# Fitting a helical minibinder to a Pseudomonas DUF1987 protein

The starting design is an 85-residue minibinder that rests two helices against its target, a DUF1987 domain-containing protein from an unclassified Pseudomonas. Every structure and binding outcome here is predicted by computer; none is measured in a lab.

Target sequence, possibly one domain of the protein: MENFYIEATATSPEVDFRFDQNLLAMKGESYPENAAAFYAPIVQQLREYLGSREDAQITANIALAYFNSSSTKMLFSIFDALDQAAQMGNRVEVNWYHDEEDETIFEFGEELKADFTAIIFNDHAIAS

Starting binder: MSEEDKERLRSLLKGLLKDFLEYLKEEDPELAEEVEDEVNELLEDLDPEDVIEFYEKYKDSIKDKRFKRQLDRDVEKIKKILKRQ

Structure prediction before any mutation:
């Protein structure tokens, strides 16, 4: 399947899924007016890719400097898909980047880590 | 204010109001019924000061601490965009 790319906007992150390299990235800020509409094709592409992989080493780099409440629901869907792929025999490593002073993003990452135990979750606190 | 900042404000204000009303409909339906007309008017006008005032008036109704913390962050983001420096 082809690599999947969405350019960042004022309210939505860059999405850069390099399926041919097993490298997934999201970067920027996420508060699209319609989170379901923005994330639906992302989740669809991600699930199709992950369902086609076995014994792969997959890296996801998530660097969201800010995300609103509706985006958090969609992030759970993304992490559920990653966790299911890990349960199916892939090595799925997630790098979670946040400003070291942003306790809310850190705490949300801890909730994701606790809910999705098959992935390898790496927290990265970045100095501002 | 730039066109991007106007877009950012619109998205944040709508998201805040919609997410809060959805929460109230599920967790405090009596209050949701009480404020729904006001929320709909706020959604039409999208005046940031009025939206913030509405949130501050009713935010103590939120019992889910994580959800309240997220909405508080959304308000702080709105305030940062409104700042003129």
């Amino acid at each position: 399947m082809e690599n999947f790319y969405i350019e960042a906007t004022a309210t939505s992150p860059e999405v850069d899924f390099r399926f041919d390299q097993n490298l997934l990235a999201m970067k920027g800020e996420s508060y699209p007016e319609n989170a379901a509409a923005f994330y639906a094709p992302i989740v669809q592409q991600l699930r199709e890719y992950l369902g086609s992989r076995e014994d792969a080493q997959i890296t996801a780099n998530i660097a969201l400097a800010y995300f609103n409440s509706s985006s958090t629901k969609m992030l759970f869907s993304i992490f559920d898909a990653l966790d299911q792929a890990a349960q199916m025999g892939n090595r799925v490593e997630v790098n979670w980047y946040h400003d070291e002073e942003d306790e809310t993003i850190f705490e949300f990452g801890e909730e994701l880590k606790a809910d999705f135990t098959a992935i390898i979750f790496n927290d990265h606190a970045i100095a501002s | 204010m730039s066109e991007e900042d106007k877009e950012r404000l619109r998205s944040l204000l709508k998201g805040l109001l919609k997410d809060f009303l959805e929460y109230l409909k599920e967790e405090d339906p009596e209050l949701a019924e009480e404020v729904e007309d006001e929320v709909n008017e706020l959604l039409e006008d999208l005046d940031p000061e009025d939206v913030i005032e509405f949130y501050e008036k009713y935010k103590d109704s939120i019992k889910d601490k994580r959800f309240k913390r997220q909405l508080d962050r959304d308000v702080e983001k709105i305030k940062k965009i409104l700042k003129r420096q």

The binder's helix 1 runs along target loops carrying Ala10, Tyr31 and Glu33. Helix 4 crosses the target's Tyr66 to Ser69 stretch and reaches an acidic helix bearing Glu107 and Glu111. Each mutant is compared with the baseline, the best design so far. Changes always refer to binder residues.

## Helix 1 and its flanking contacts

What happens when Arg8Leu and Arg66Tyr come together? Arg8, in helix 1, hydrogen-bonds to the backbone of target Ala10 and lies against Ala10 and Tyr31. Arg66, in helix 4, forms a salt bridge with target Glu111.

Result: The mutant is far inferior by the score, and its placement on the target is uncertain. Both changes remove a positive charge and a polar contact, so neither can be singled out.

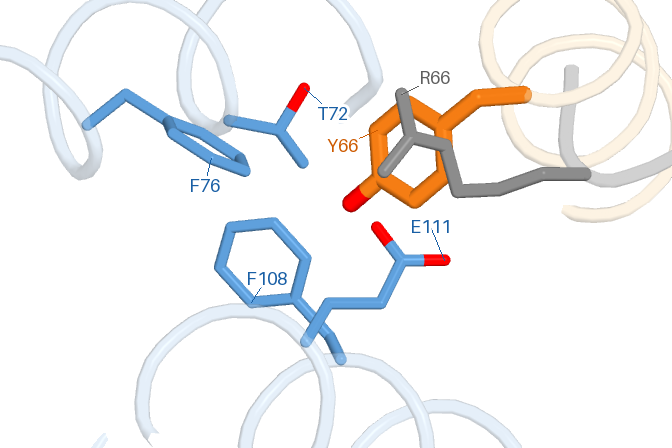
Arg66Tyr near target Phe76, Phe108 and Glu111, with the old side chain gray, the new one orange and target residues blue. Here and below, any dashes link polar atoms that lie close in one sampled model; the text follows the consensus of the predictions, so the two can differ.

How does Arg10Lys fare? This helix 1 arginine only grazes target Glu33.

Result: The score is essentially unchanged, and the baseline stays. Lysine keeps the charge but makes no lasting target contact, suggesting that little depends on that light touch.

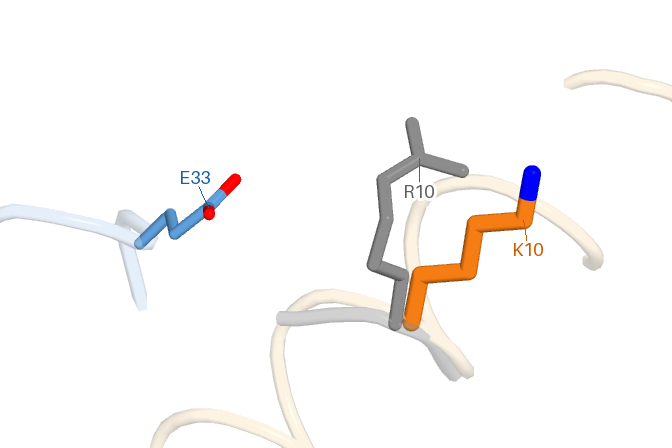
Arg10Lys beside target Glu33.

What about Arg8Glu with Ser11Gln? Arg8 holds the target's Ala10 backbone, while Ser11, a turn along, sits against target Thr11, Tyr31 and Glu33.

Result: By the score this pair is far inferior, with no reliable binding position predicted. Glutamate reverses the charge and cannot donate a hydrogen bond, while glutamine adds bulk. Either could be responsible.

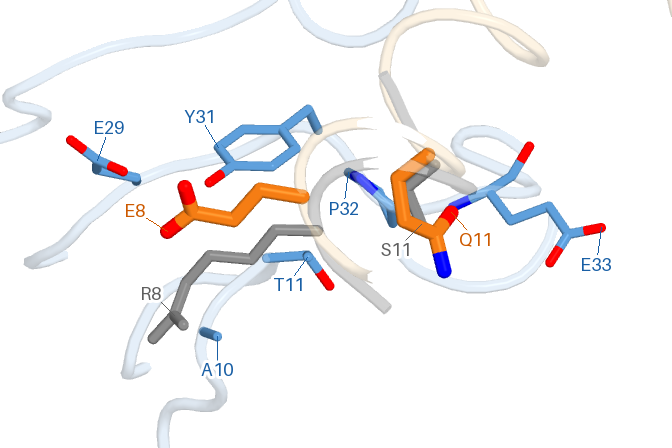
Ser11Gln and Arg8Glu with target Ala10, Thr11, Tyr31 and Glu33.

What does Arg8Ile do alone? It puts a branched hydrocarbon in place of the arginine touching target Ala10 and Tyr31.

Result: The mutant is inferior by the score. Isoleucine still meets Tyr31 but loses Ala10, and binder Leu12 slips off target Tyr66, although binder Asp19 gains contact with target Ser70. Position 8 probably needs a hydrogen-bond donor that reaches the backbone.

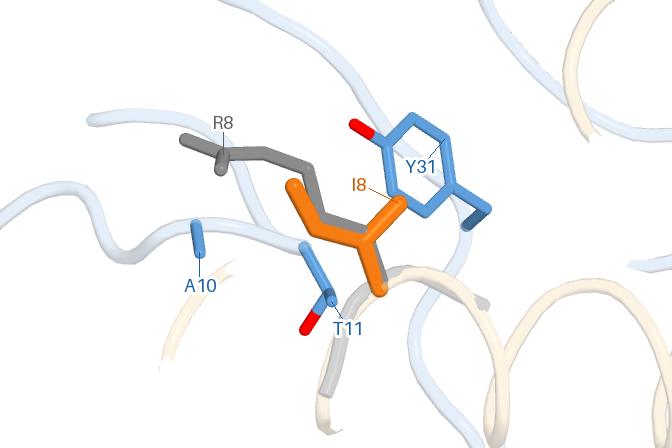
Arg8Ile with target Ala10, Thr11 and Tyr31.

## Around the target's Tyr31 and Tyr66

How does the interface respond to Asp74Val? This helix 4 aspartate hydrogen-bonds to target Tyr66 and rests against Asn68.

Result: The design comes out far inferior by the score. Valine merely brushes Tyr66. Binder Asp19 also loses its packing against target Ser69, as does binder Arg66 against Glu111. Valine cannot hydrogen-bond through its side chain, so a polar anchor that positions the binder seems to be gone.

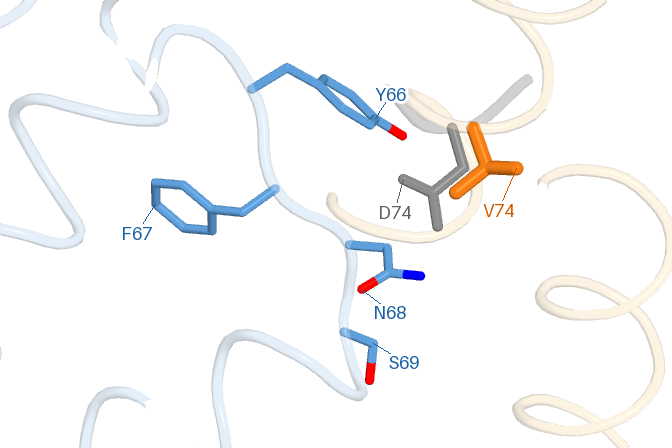
Asp74Val with target Tyr66, Phe67, Asn68 and Ser69.

What follows from Asp19Ala plus Lys77Thr? Asp19, in helix 1, touches target Ser69 and hydrogen-bonds to the Ser70 backbone. Lys77, in helix 4, lies across target Tyr31 and Tyr66 and pairs with Glu29.

Result: The score rates this mutant inferior. Alanine hardly reaches Ser69, and threonine keeps only Tyr66. Binder Ser11 gains a hydrogen bond to the target's Glu33 backbone, and binder Phe67 meets Ser69, but these apparently cannot offset the combined losses.

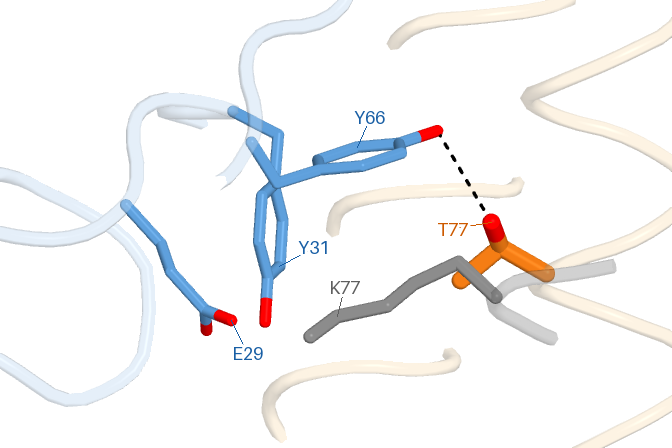
Lys77Thr with target Glu29, Tyr31 and Tyr66.

Does the isomer swap Leu12Ile matter? Leu12, in helix 1, nestles against target Tyr31 and Tyr66.

Result: It does: the mutant is inferior by the score. Isoleucine touches only Tyr31. Binder Arg66 and Arg69 gain contacts with target Phe76 and Glu111 respectively, while binder Asp19 stops packing on Ser69 and binder Glu22 loses its salt bridge to Lys73. Leucine branches farther from the backbone, which likely lets it span both rings.

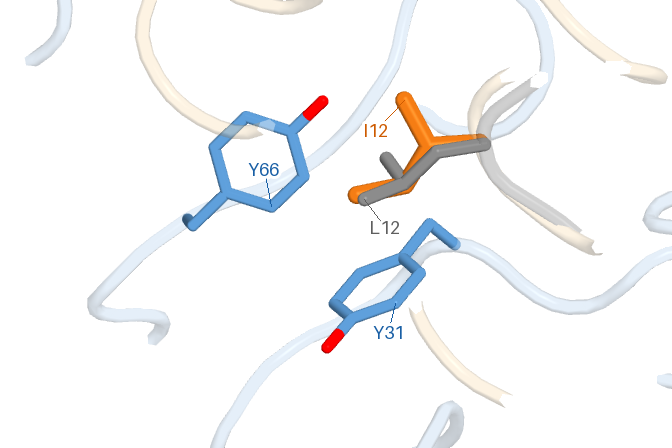
Leu12Ile with target Tyr31 and Tyr66.

What does an aromatic ring do in Ser11Tyr? The serine sits close to target Thr11, Tyr31 and Glu33.

Result: This mutant is inferior to the baseline by the score. Tyrosine keeps Thr11 and Glu33 but trades Tyr31 for Pro32, and binder Arg73 picks up target Ile105. The ring may be too bulky for helix 1 to settle closely against these loops.

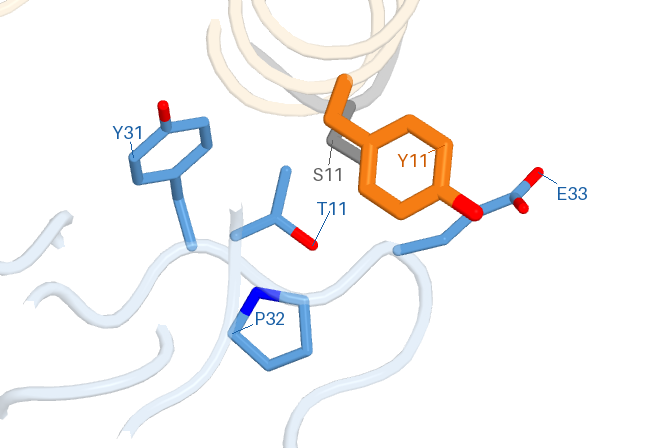
Ser11Tyr with target Thr11, Tyr31, Pro32 and Glu33.

## The Ala10 loop and the Ser69 region

Where does Arg8Gln lead? A shorter, neutral amide replaces the arginine that bonds to the target's Ala10 backbone and leans on Tyr31.

Result: The mutant is superior by the score and becomes the baseline. Glutamine preserves those contacts and adds a hydrogen bond to Tyr31. Binder Asp19 now hydrogen-bonds to target Ser69 and packs against Ser70, and binder Arg73 touches Ile105. An amide can both donate and accept hydrogen bonds, which plausibly suits this spot better than any other side chain tried here.

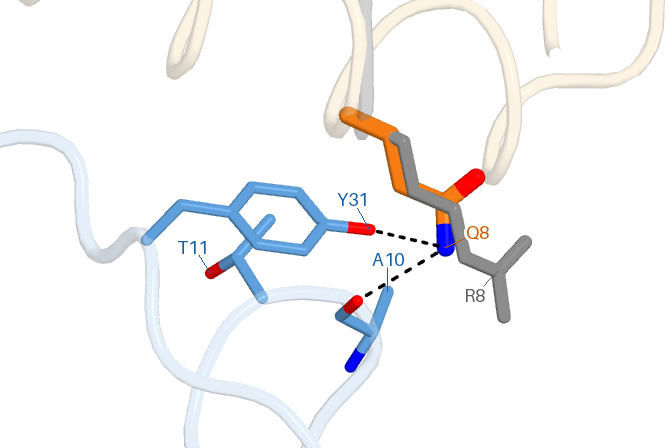
Arg8Gln with target Ala10, Thr11 and Tyr31.

What is the effect of Leu71Phe? This helix 4 leucine makes only glancing contact with target Ser69.

Result: By the score, it is inferior. Phenylalanine finds no stable target contact. Binder Arg69 gains target Thr104, but binder Asp19 and Asp74 both lose hydrogen bonds to Ser69. The larger ring may disturb how the binder's helices sit around that serine.

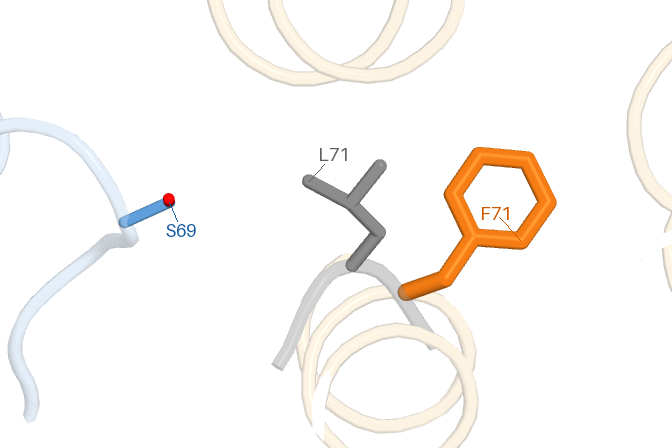
Leu71Phe beside target Ser69.

How do Glu4Ile and Ser11Ala work together? In helix 1, Glu4 rests on target Ala10, and Ser11 touches Thr11, Tyr31 and Glu33.

Result: The pair is superior by the score, and both changes enter the baseline. Isoleucine just skims Ala10, and alanine packs only against Glu33, so the contacts do not explain the gain. Alanine's preference for helices could help, but neither change is tested alone.

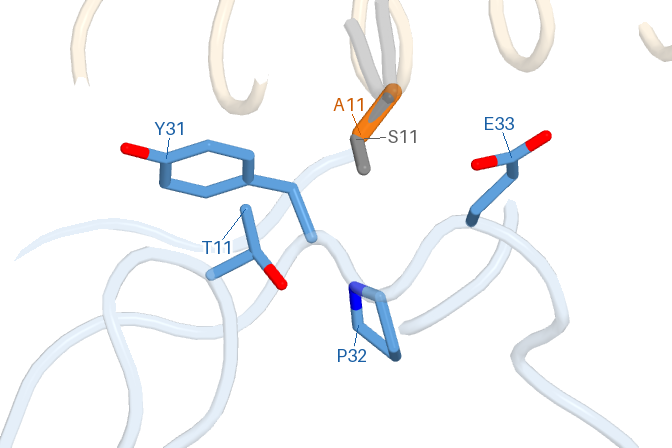
Ser11Ala with target Thr11, Tyr31, Pro32 and Glu33.

## Helix 3 and the rim of the site

Does Glu49Asp make a difference? Glu49 sits in helix 3, without any persistent target contact.

Result: The mutant ties with the baseline by the score and is not adopted. Aspartate also stays clear of the target, so shortening this acid probably leaves the interface alone.

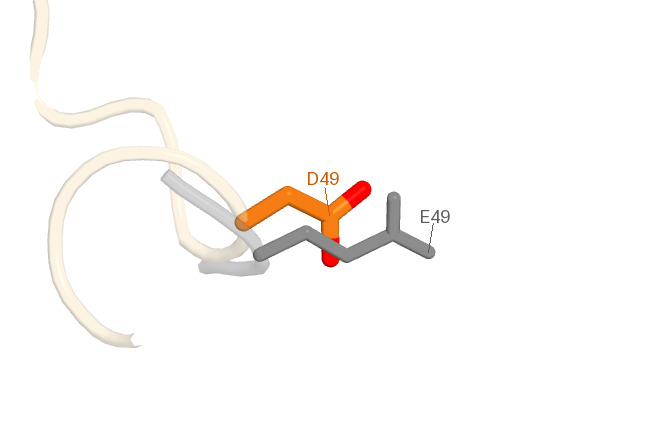
Glu49Asp, with no target residue near enough to draw.

What about Leu71Tyr? This time a ring with a hydroxyl replaces the leucine that grazes target Ser69.

Result: The score puts it far inferior. Tyrosine has no consistent target contact, and binder Asp19 and Asp74 again lose their Ser69 hydrogen bonds. Binder Arg69 gains target Thr104, and binder Arg73 bonds to the Ala65 backbone. Both aromatics disrupt the same bonds, which points to bulk; the hydroxyl may worsen the fit.

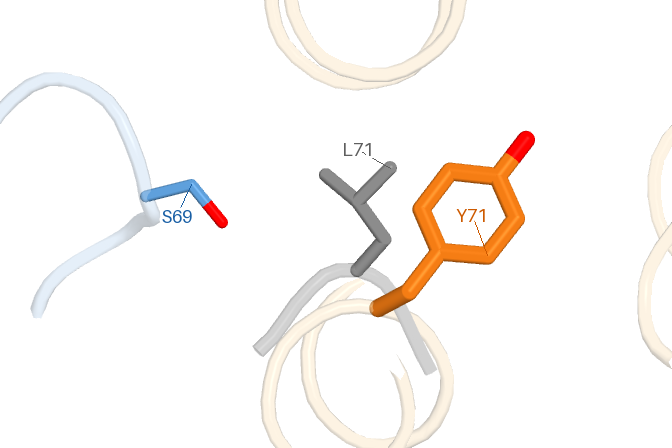
Leu71Tyr beside target Ser69.

## Charged side chains and their neighbors

What comes of Arg69His with Lys77Arg? In helix 4, Arg69 forms salt bridges with target Glu107 and Glu111. Lys77 pairs with target Glu29 and lies over Tyr31 and Tyr66.

Result: Together they are inferior by the score. Histidine, shorter and mostly neutral, gives up both bridges and hydrogen-bonds to target Thr104. Arginine at 77 keeps Glu29 and Tyr66 but loses Tyr31. Either loss could account for the decline.

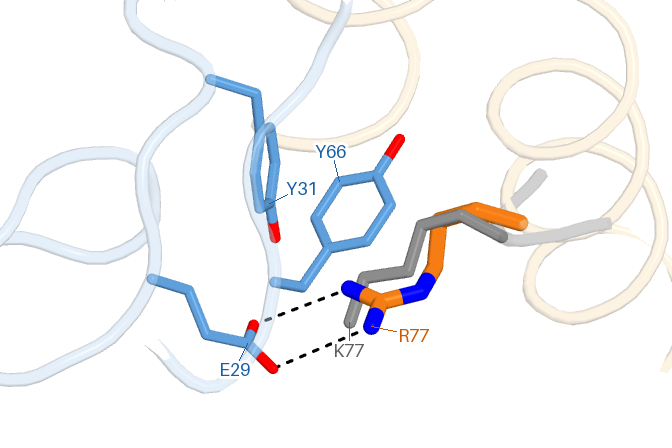
Lys77Arg with target Glu29, Tyr31 and Tyr66.

How do Leu12Gln and Lys14Arg compare with the baseline? Leu12 touches target Tyr31 and Tyr66, while Lys14, also in helix 1, forms a salt bridge with target Glu33.

Result: This mutant is far inferior by the score. Yet arginine keeps the bridge, and glutamine touches both rings and even hydrogen-bonds to Tyr66. The contacts offer no explanation. Burying a polar amide between aromatics may be costly, though that change is not isolated.

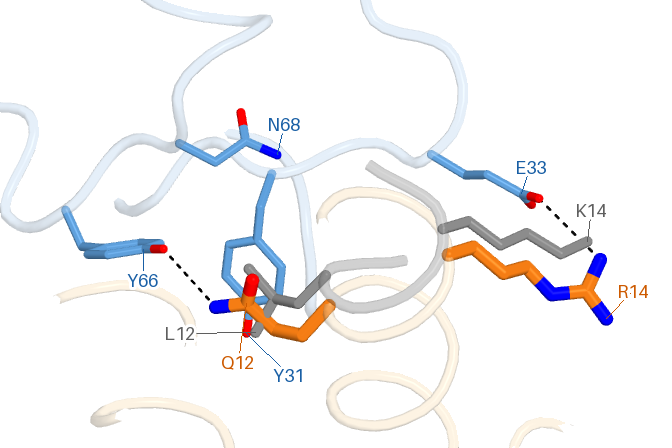
Leu12Gln and Lys14Arg with target Tyr31, Glu33, Tyr66 and Asn68.

What happens with Arg73Ser? This helix 4 arginine touches target Tyr66, Thr104 and Ile105 and forms a salt bridge with Asp102.

Result: Serine is superior by the score, and this mutant is the new baseline. It retains only Thr104, so contacts alone do not explain the improvement. Perhaps confining a long, flexible, charged side chain here costs more than its interactions repay.

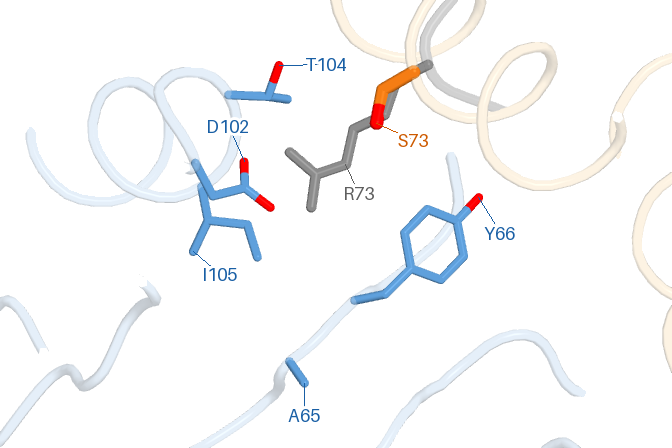
Arg73Ser with target Tyr66, Asp102, Thr104 and Ile105.

What does Arg66Met do? In the current baseline, Arg66 lies along target Phe76 and Phe108 and pairs with Glu111.

Result: The two designs are about level by the score, so arginine stays. Methionine packs against target Glu107 and Phe108. The Glu111 bridge disappears, as does the one from binder Arg69. Nonpolar packing may make up for the lost charge pairs.

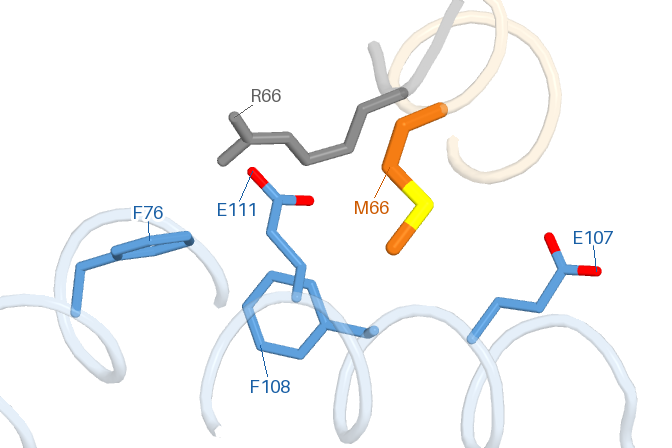
Arg66Met with target Phe76, Glu107, Phe108 and Glu111.

And what of Leu13Ile with Ile52Val? These residues, in helices 1 and 3, have no regular contact with the target.

Result: The score barely moves, and neither change is kept. The replacements make no steady target contact either, and the binder seems to tolerate these modest hydrophobic swaps.

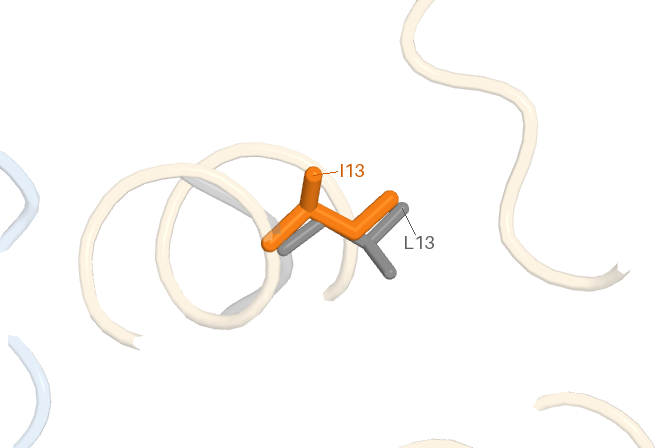
Leu13Ile, with no target residue close enough to show.

## The assembled interface

The best design carries Glu4Ile, Arg8Gln, Ser11Ala and Arg73Ser. It is far superior to the start by the score, and its interface is predicted with confidence.

Final binder: MSEIDKEQLRALLKGLLKDFLEYLKEEDPELAEEVEDEVNELLEDLDPEDVIEFYEKYKDSIKDKRFKRQLDSDVEKIKKILKRQ

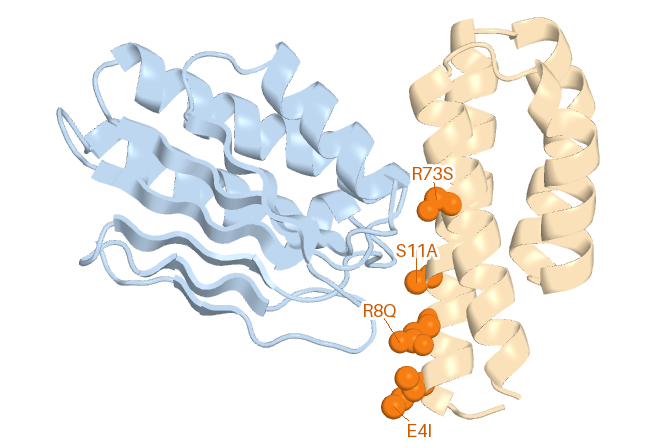
The final complex, with the target pale blue, the binder pale orange and side chains that differ from the start as orange spheres.

## What this target wants

The predictions favor a snug fit around the target's Tyr31 and Tyr66. Binder position 8 does best with glutamine, which hydrogen-bonds to both Tyr31 and the Ala10 backbone. Position 12 suits leucine, spanning the two rings. Lys77 covers both and reaches target Glu29, although its replacements are tested only in pairs.

Beside them, the models favor a polar network. Binder Asp74 bonds to target Tyr66 and Ser69, and binder Asp19 to Ser69 and the Ser70 backbone. Binder Gln70, never varied, holds the target's Phe67 backbone.

Positive charges line the edges: binder Arg10 and Lys14 meet target Glu33, and binder Arg69 meets Glu107 and Glu111. Not every salt bridge is needed, since position 66 accepts methionine and position 73 prefers serine to arginine. Position 11 also appears to suit a small side chain.

The predictions argue against aromatics at binder positions 11 and 71, isoleucine at 8 or 12, and a hydrophobic replacement for Asp74.